# A three-helix minibinder on a DNA repair methyltransferase

The surface that this binder covers is assembled from both ends of the target chain. An N-terminal strand offers exposed backbone and nonpolar side chains, neighbouring helices add a hydrophobic patch edged by glutamates, and the C-terminal tail lies to one side. The target is methylated-DNA--protein-cysteine methyltransferase from Desulfurococcaceae, and the binder is a helical protein of 75 residues.

Target sequence: MLVLEPNKGFLRKADKKELYEAIYILTMLIPIGKVTTYKSIAKVLGVHPRLVGIALKKNKKPIIIPCHRVISSDGSIRGYSVGGKNVKKKLLEIEGVRIIGEKVDPKYIIDISEQLIS

Starting binder: SKRDVEELLQKYLRKLLEALKKNDLELLKKVMREFAKEHKESVKREPAYKKDYEEAKRLFYLNYLLILRKIKENQ

This is the structural model for those sequences.
């Protein structure tokens, strides 16, 4: 994966920190009341969804970077670093996301690439 | 052709750098919308090169996101 050197205009290999940063920026684009998937984020960058999960687990700014809005592709809610799955579910419900059992209603799941365009 | 893919990518990477140099968030967003449109049209025109166009898109998205962050830091 290549990145521009902004002062020099040439490409170099992206490091892991830059990939994590891109994942966090994508996560910040998820609107309140919606969720996306690890797979949707991973597809934007051409990385494995596991890398997305690792990056979000390491998130030190959960208020600014809303990692609770990222779920599995089947709609299931996995763990959350701040208080676990139950807190994640409650945060989503407060935001207006419908959850049936352990799965988010697909109506609330977006493809994050569409947020890049808006 | 692979040349067409490279030309699309180079065109839009230069536009990303221009938006960064000007520290212009609205220009950056315009560049993203233009890329998305031209990428979609290019894939339709040359479906045999879809994989190459998708790779170019992933590279463009990474750089767009990193530049977006830099501009927002400067606001």
């Amino acid at each position: 994966m290549l990145v521009l050197e902004p002062n020099k205009g040439f490409l170099r290999k992206a490091d892991k920190k830059e990939l994590y940063e891109a994942i966090y920026i994508l996560t910040m684009l998820i609107p309140i009341g919606k969720v996306t998937t690890y797979k949707s984020i991973a597809k934007v960058l051409g990385v494995h969804p596991r890398l997305v999960g690792i990056a979000l687990k390491k998130n030190k700014k959960p208020i600014i970077i809303p990692c609770h809005r990222v779920i599995s592709s089947d709609g299931s809610i996995r763990g959350y670093s701040v208080g676990g799955k139950n807190v994640k579910k409650k945060l989503l419900e407060i935001e207006g996301v419908r959850i049936i059992g352990e799965k988010v209603d697909p109506k609330y799941i977006i493809d994050i690439s569409e947020q890049l365009i808006s | 052709s692979k040349r067409d893919v490279e030309e699309l990518l180079q065109k839009y990477l230069r536009k990303l750098l221009e938006a960064l140099k000007k520290n212009d968030l609205e220009l950056l967003k315009k560049v993203m919308r233009e890329f998305a449109k031209e990428h979609k049209e290019s894939v339709k025109r040359e479906p045999a090169y879809k994989k190459d166009y998708e790779e170019a898109k992933r590279l463009f998205y990474l750089n767009y996101l990193l530049i977006l962050r830099k501009i927002k830091e400067n606001q």

None of these binders has been made or assayed, so every structure and every effect on binding is a prediction. Each candidate carries mutations in the binder and is compared with the working design, the best sequence up to that point.

## The target's tail and N-terminal strand

The first candidate carries M32S, in the binder's second helix, where Met32 rests against target Leu116. Predicted affinity is essentially unchanged, and the mutation is not kept. Ser32 hydrogen-bonds to the backbone of target Leu116, while binder Ala36 loses touch with target Ile117 and binder Tyr61 with target Val44. The polar gain may roughly cancel the lost packing.

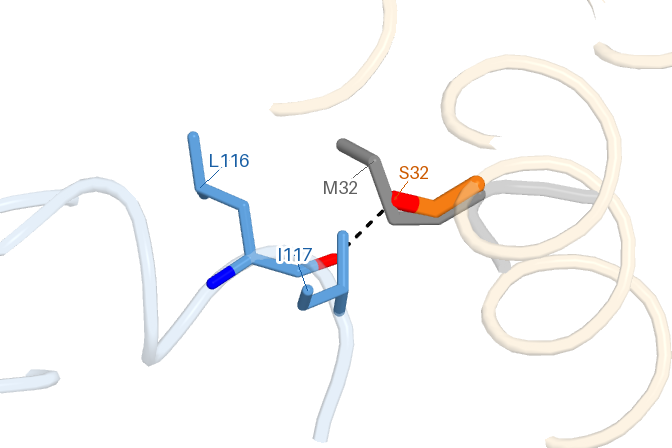
M32S beside target Leu116 and Ile117, with the old side chain in gray, the new one in orange and target residues in blue. In every panel, a dashed line is a polar contact in that particular model; the description keeps to bonds found in a majority of the models.

L62A and N63Y together alter the middle of the third helix. Binder Leu62 sits among target Met1, Val3, Leu19 and Leu45. Binder Asn63 lies against target Val3 and Leu4 and hydrogen-bonds to the strand's backbone at Leu2 and Leu4. Predicted affinity falls steeply, and the pair is dropped. No reliable bound arrangement emerges. Alanine probably leaves a cavity, and tyrosine cannot reproduce the bonding of a compact amide, but the effects cannot be separated here.

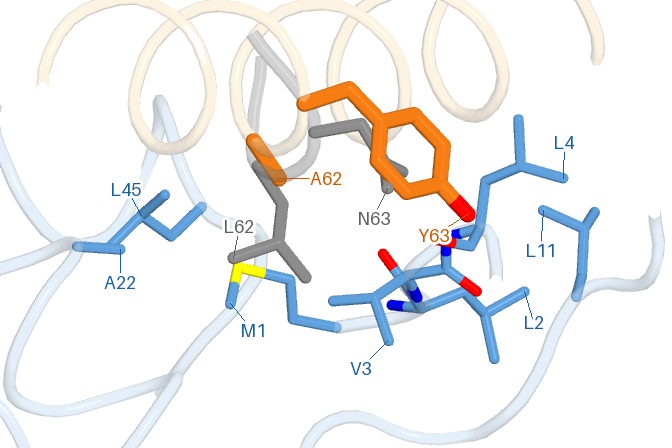
L62A and N63Y with target residues Met1 to Leu4, Leu11, Ala22 and Leu45.

## Along the binder's third helix

R69K replaces an arginine that lies across target Glu21 and Ile25 and forms a salt bridge with the glutamate. This candidate is expected to be a stronger binder and becomes the working design. Lys69 touches the same residues without the salt bridge. Target Glu21 also loses its contact with binder Leu66 and is no longer close to binder Glu73. Relief of that repulsion between glutamates may outweigh an exposed ion pair, which is often worth little in water.

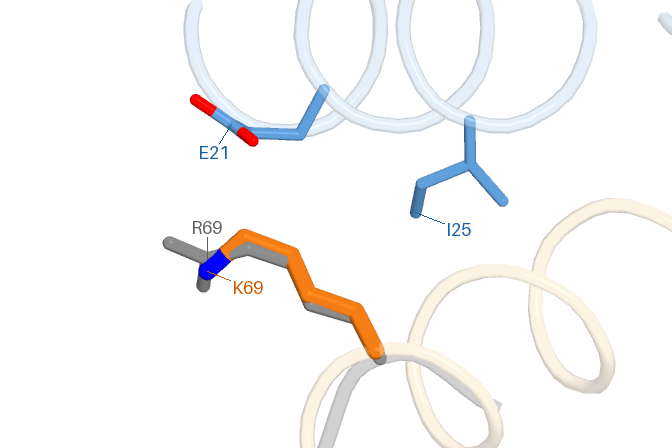
R69K next to target Glu21 and Ile25.

Nearer the start of the helix, L59I changes a leucine that leans on target Leu2. Predicted affinity rises, and Ile59 is carried forward. Its partner is still target Leu2, so the contacts do not explain the gain, though the differently branched side chain may fit the strand more closely.

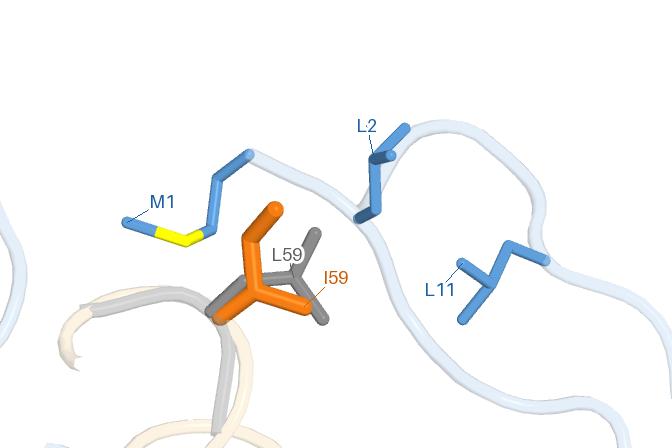
L59I with target Met1, Leu2 and Leu11.

I59F then puts an aromatic ring in place of the isoleucine on target Leu2. Predicted affinity is much lower, so Ile59 stays. The complex can no longer be modelled with confidence. Since leucine and isoleucine are both accommodated, the likely trouble is the size and rigidity of the ring.

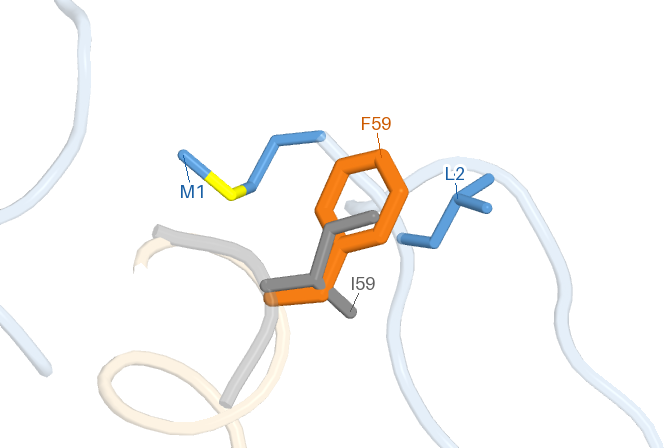
I59F beside target Met1 and Leu2.

In the working design, binder Leu65 nestles among target Ala22, Ile25, Leu26 and Leu116. The candidate carrying L65D is expected to be a far weaker binder and is set aside. Its position on the target is uncertain. A carboxylate in this hydrophobic patch would have to shed its water with no compensating partner, which probably accounts for the loss.

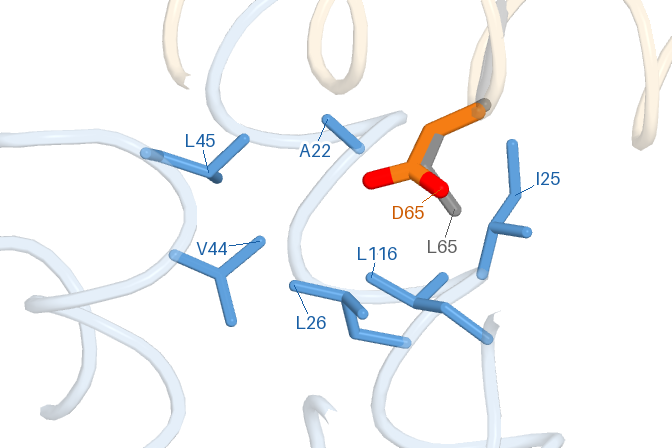
L65D laid onto the earlier design's pose, among target Ala22, Ile25, Leu26, Val44, Leu45 and Leu116.

## Around the hydrophobic patch

M32Y and Y64R change binder residues that both touch target Leu116, from the second and third helices respectively. Predicted affinity falls sharply, and neither mutation is retained. There is no dependable model of the new contacts. Crowding at position 32, a charge beside the target leucine, or both could be responsible.

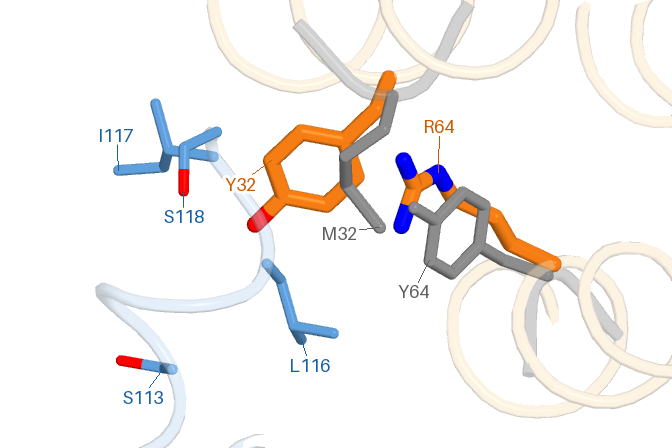
M32Y and Y64R near target Ser113, Leu116, Ile117 and Ser118.

The next candidate combines R58N with L68Y. Binder Arg58 lies against target Met1, Leu45 and Gly46, whereas binder Leu68 only grazes target Ile25. Predicted affinity is higher, and both mutations join the working design. Asn58 keeps the arginine's neighbours and adds hydrogen bonds to the backbone of target Lys43 and Val44. Tyr68 settles onto target Ile25, and binder Leu13 gains contact with target Leu4. A short amide plausibly suits the free carbonyls at the end of a target helix, while the ring offers more surface for packing. Either change could supply the benefit.

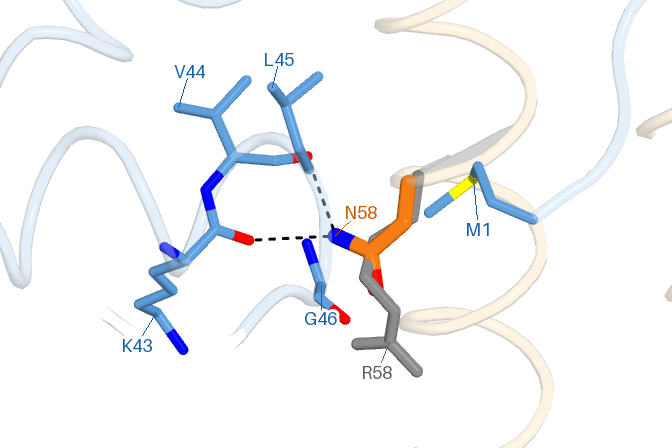
R58N with target Met1 and the stretch from Lys43 to Gly46.

L66E introduces a charge where binder Leu66 meets target Val3, Glu18 and Glu21. Predicted affinity is far lower, and the leucine is kept. Glu66 touches only target Glu18, bringing like charges together. Binder Leu65 also parts from target Leu116, and binder Lys69 from target Glu21. Repulsion, compounded by the loss of nonpolar cover for target Val3, is the likely cause.

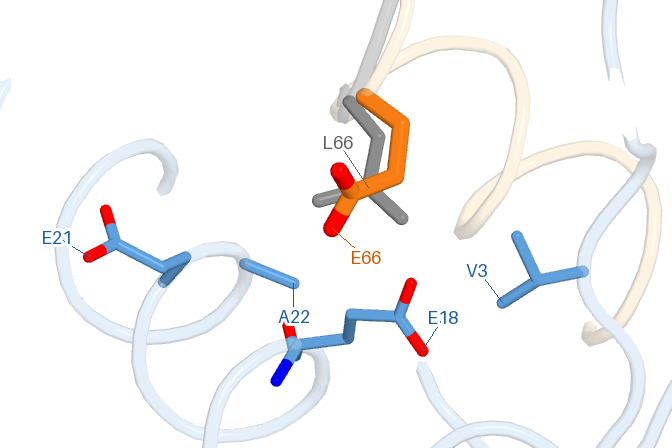
L66E among target Val3, Glu18, Glu21 and Ala22.

## The strand, its adjoining loop and the tail

L17E and M32S are applied together. Leu17, in the binder's first helix, contacts target Leu4 and Pro6, and binder Met32 rests on target Leu116. Predicted affinity rises, making this the working design. Glu17 hydrogen-bonds to the backbone of target Asn7, and Ser32 to that of target Leu116. Binder Arg33 now lies along target Ile117 and bonds to the backbone of target Ser118. In exchange, binder Leu13, Ala36 and Leu65 give up contacts with target Leu4, Ile117 and Leu116, respectively. Polar groups may suit these exposed margins, although M32S alone made no difference in the starting design.

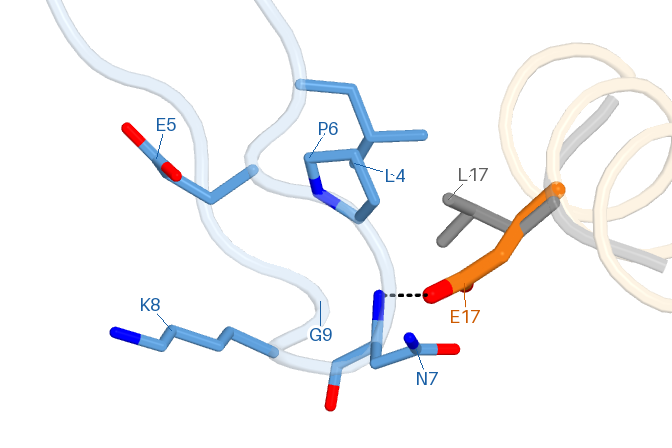
L17E beside the target segment from Leu4 to Gly9, including Asn7.

E17L reverses one of those mutations, removing the glutamate that bonds to target Asn7. Predicted affinity holds about level, and Glu17 remains. The restored leucine again covers target Leu4 and Pro6, and binder Leu66 regains target Glu21. Position 17 appears to work through either packing or hydrogen bonding, so the preceding gain cannot be assigned to the glutamate alone.

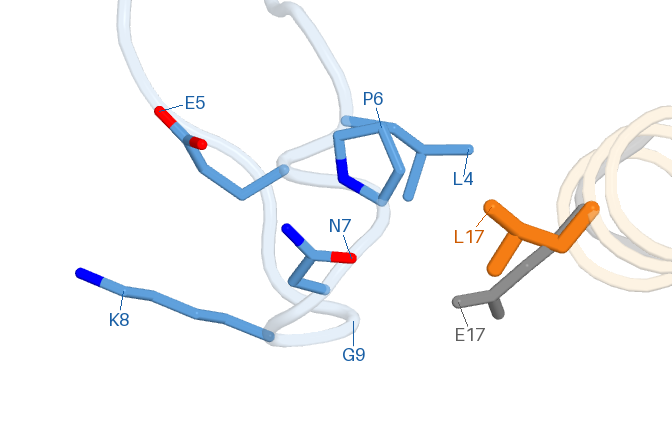
E17L with target Leu4, Pro6, Asn7 and their neighbours.

N63M exchanges the amide that bonds to the backbone of target Leu2 and Leu4 for a flexible, nonpolar side chain. The candidate is expected to be a weaker binder and is not adopted. Met63 still touches target Val3 and Leu4, but the hydrogen bonds are gone. Binder Glu17 shifts from target Asn7 to Leu4, binder Leu20 leaves target Pro6, and binder Leu66 leaves target Val3. The directional bonds of asparagine probably hold the strand in register for these neighbours.

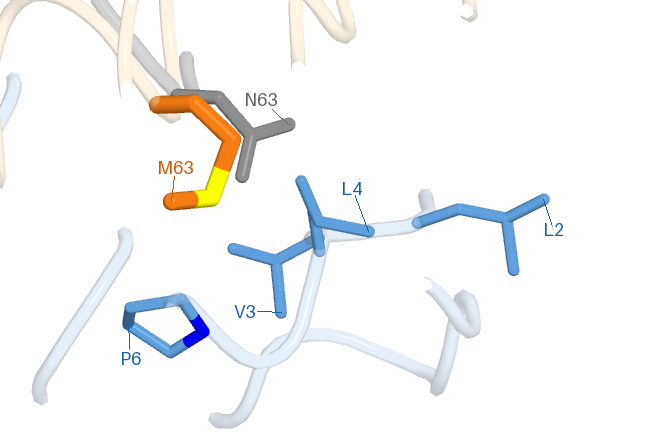
N63M against target Leu2, Val3, Leu4 and Pro6.

Binder Lys70 makes only glancing contact with target Pro6. With K70W, predicted affinity is much the same, and the lysine stays. Trp70 finds no lasting partner on the target, although binder Glu17 picks up target Leu4. A large hydrophobic group seems to offer little without a surface to lie on.

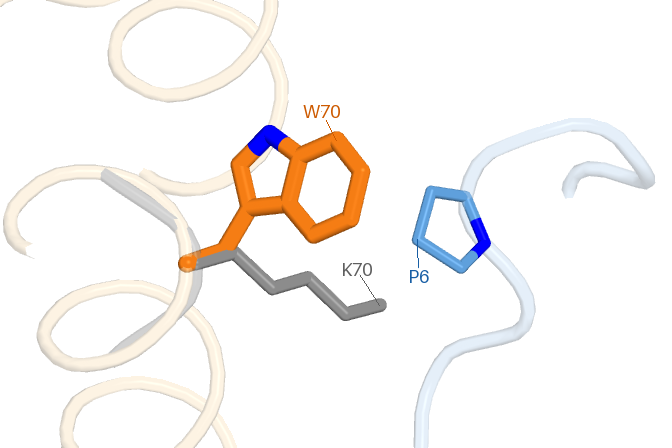
K70W near target Pro6.

## The flanks of the interface

S32L and N58H alter opposite sides of the site. Binder Ser32 bonds to the backbone of target Leu116, while binder Asn58 bonds to that of target Lys43 and Val44 and touches target Met1, Leu45 and Gly46. Predicted affinity falls, and the working design stands. Leu32 trades its hydrogen bond for packing on the same leucine, and binder Arg33 loses its bond to target Ser118. His58 preserves the asparagine's contacts except the bond to target Val44. Reduced bonding to the backbone is a plausible cause, but the share of each mutation is unknown.

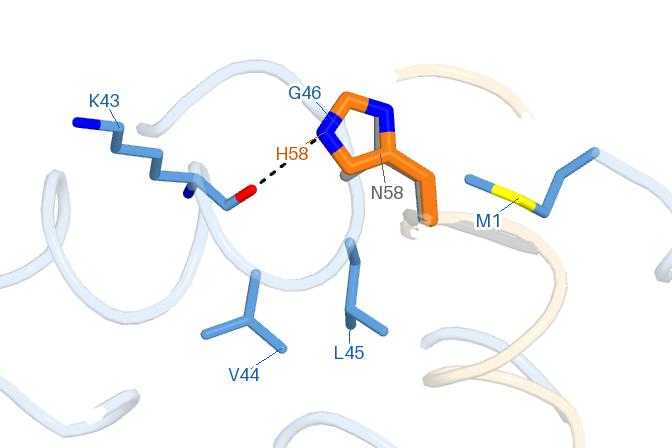
N58H with target Met1, Lys43, Val44, Leu45 and Gly46.

L66F enlarges the binder leucine that now contacts target Val3 and Glu18. Predicted affinity shows no clear change, and Leu66 is retained. Phe66 additionally reaches target Glu21 and Ile25, and binder Tyr68 reaches target Leu29. However, binder Tyr61 loses target Val44, binder Leu62 loses target Leu19, and binder Glu17 swaps its bond to target Asn7 for contact with Leu4. The ring appears to redistribute packing without improving it.

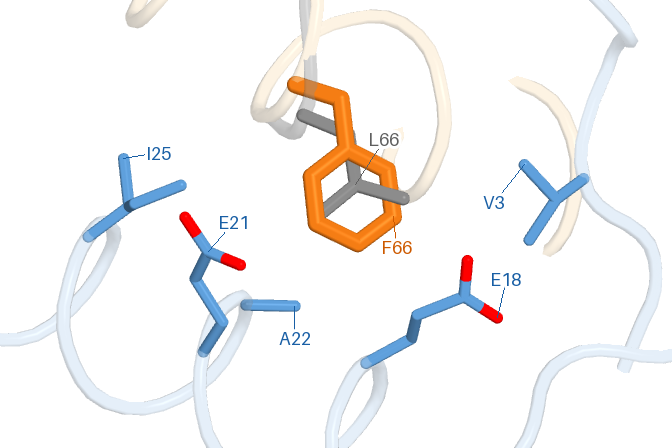
L66F among target Val3, Glu18, Glu21, Ala22 and Ile25.

K72L changes a lysine late in the third helix that has no persistent contact with the target. Predicted affinity stays about where it was, and the mutation is left out. Leu72 is similarly unengaged, which probably explains the indifference, even though binder Tyr68 gains contact with target Leu29.

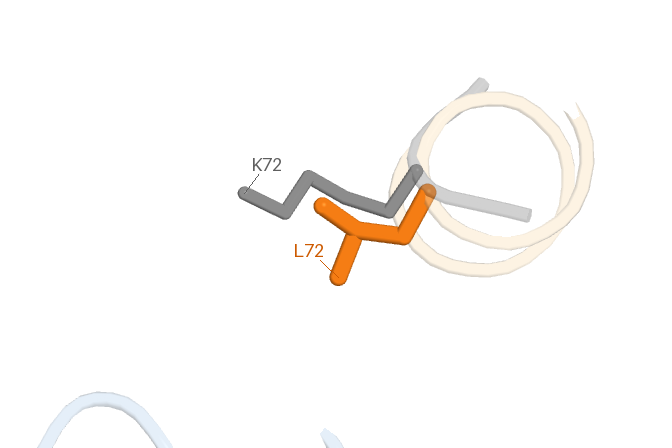
K72L, with no target residue close enough to be drawn.

Y64A removes the binder ring that lies on target Leu116. Predicted affinity is lower, so Tyr64 is kept. Ala64 makes no stable contact with the target. Binder Ser32 and Arg33 lose their hydrogen bonds to the tail, and binder Tyr61 loses target Val44. New contacts of binder Glu17 with target Leu4 and binder Leu66 with target Glu21 evidently do not compensate. The tyrosine may steady the tail where the second helix can bond to it.

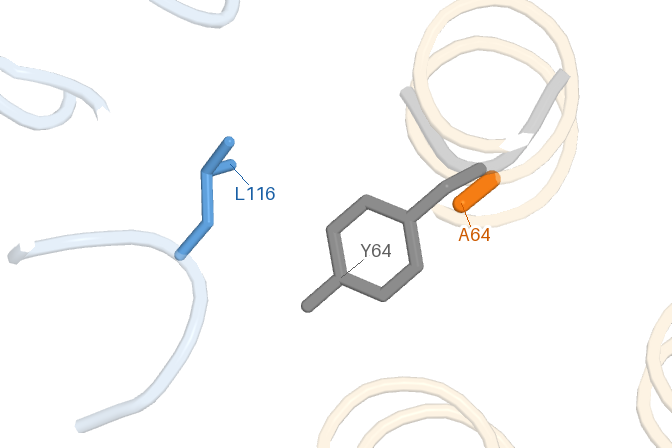
Y64A beside target Leu116.

## The interface as a whole

The best design of the series carries L17E, M32S, R58N, L59I, L68Y and R69K. Its predicted affinity is far higher than that of the starting binder, and its interface is modelled with confidence.

Final binder: SKRDVEELLQKYLRKLEEALKKNDLELLKKVSREFAKEHKESVKREPAYKKDYEEAKNIFYLNYLLIYKKIKENQ

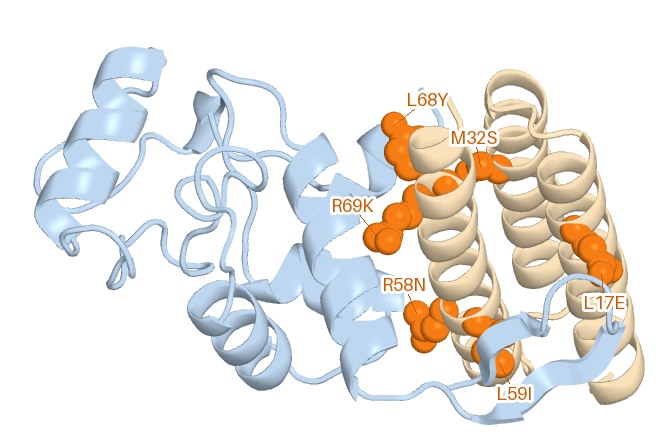
The final complex, with the target in pale blue, the binder in pale orange and the side chains that differ from the start as orange spheres.

The predictions favor a binder whose third helix presents a nonpolar face to the target's strand and helices. Binder Leu62, Leu65 and Leu66 form its centre, with phenylalanine tolerated at 66. Isoleucine is preferred at 59, against target Leu2. Binder Tyr61, Tyr64 and Tyr68 line one side, and the ring of Tyr64 on target Leu116 has a predicted benefit of its own.

Around this face, the favored designs use short polar side chains to engage exposed target backbone: binder Asn63 at the strand, Asn58 at a helix end and Ser32 at the tail. The evidence is most direct for Asn63, since the others enter the design in paired mutations. Lysine is preferred to arginine at 69, position 17 accepts glutamate or leucine, and the hydrophobic replacements at 70 and 72 bring no predicted gain.

The predictions argue against acidic residues at 65 or 66, a bulky ring at 59, truncation at 64 and loss of the amide at 63. They favor closely fitted hydrophobic side chains in the middle of the site, with hydrogen-bonding partners where the target's backbone lies open.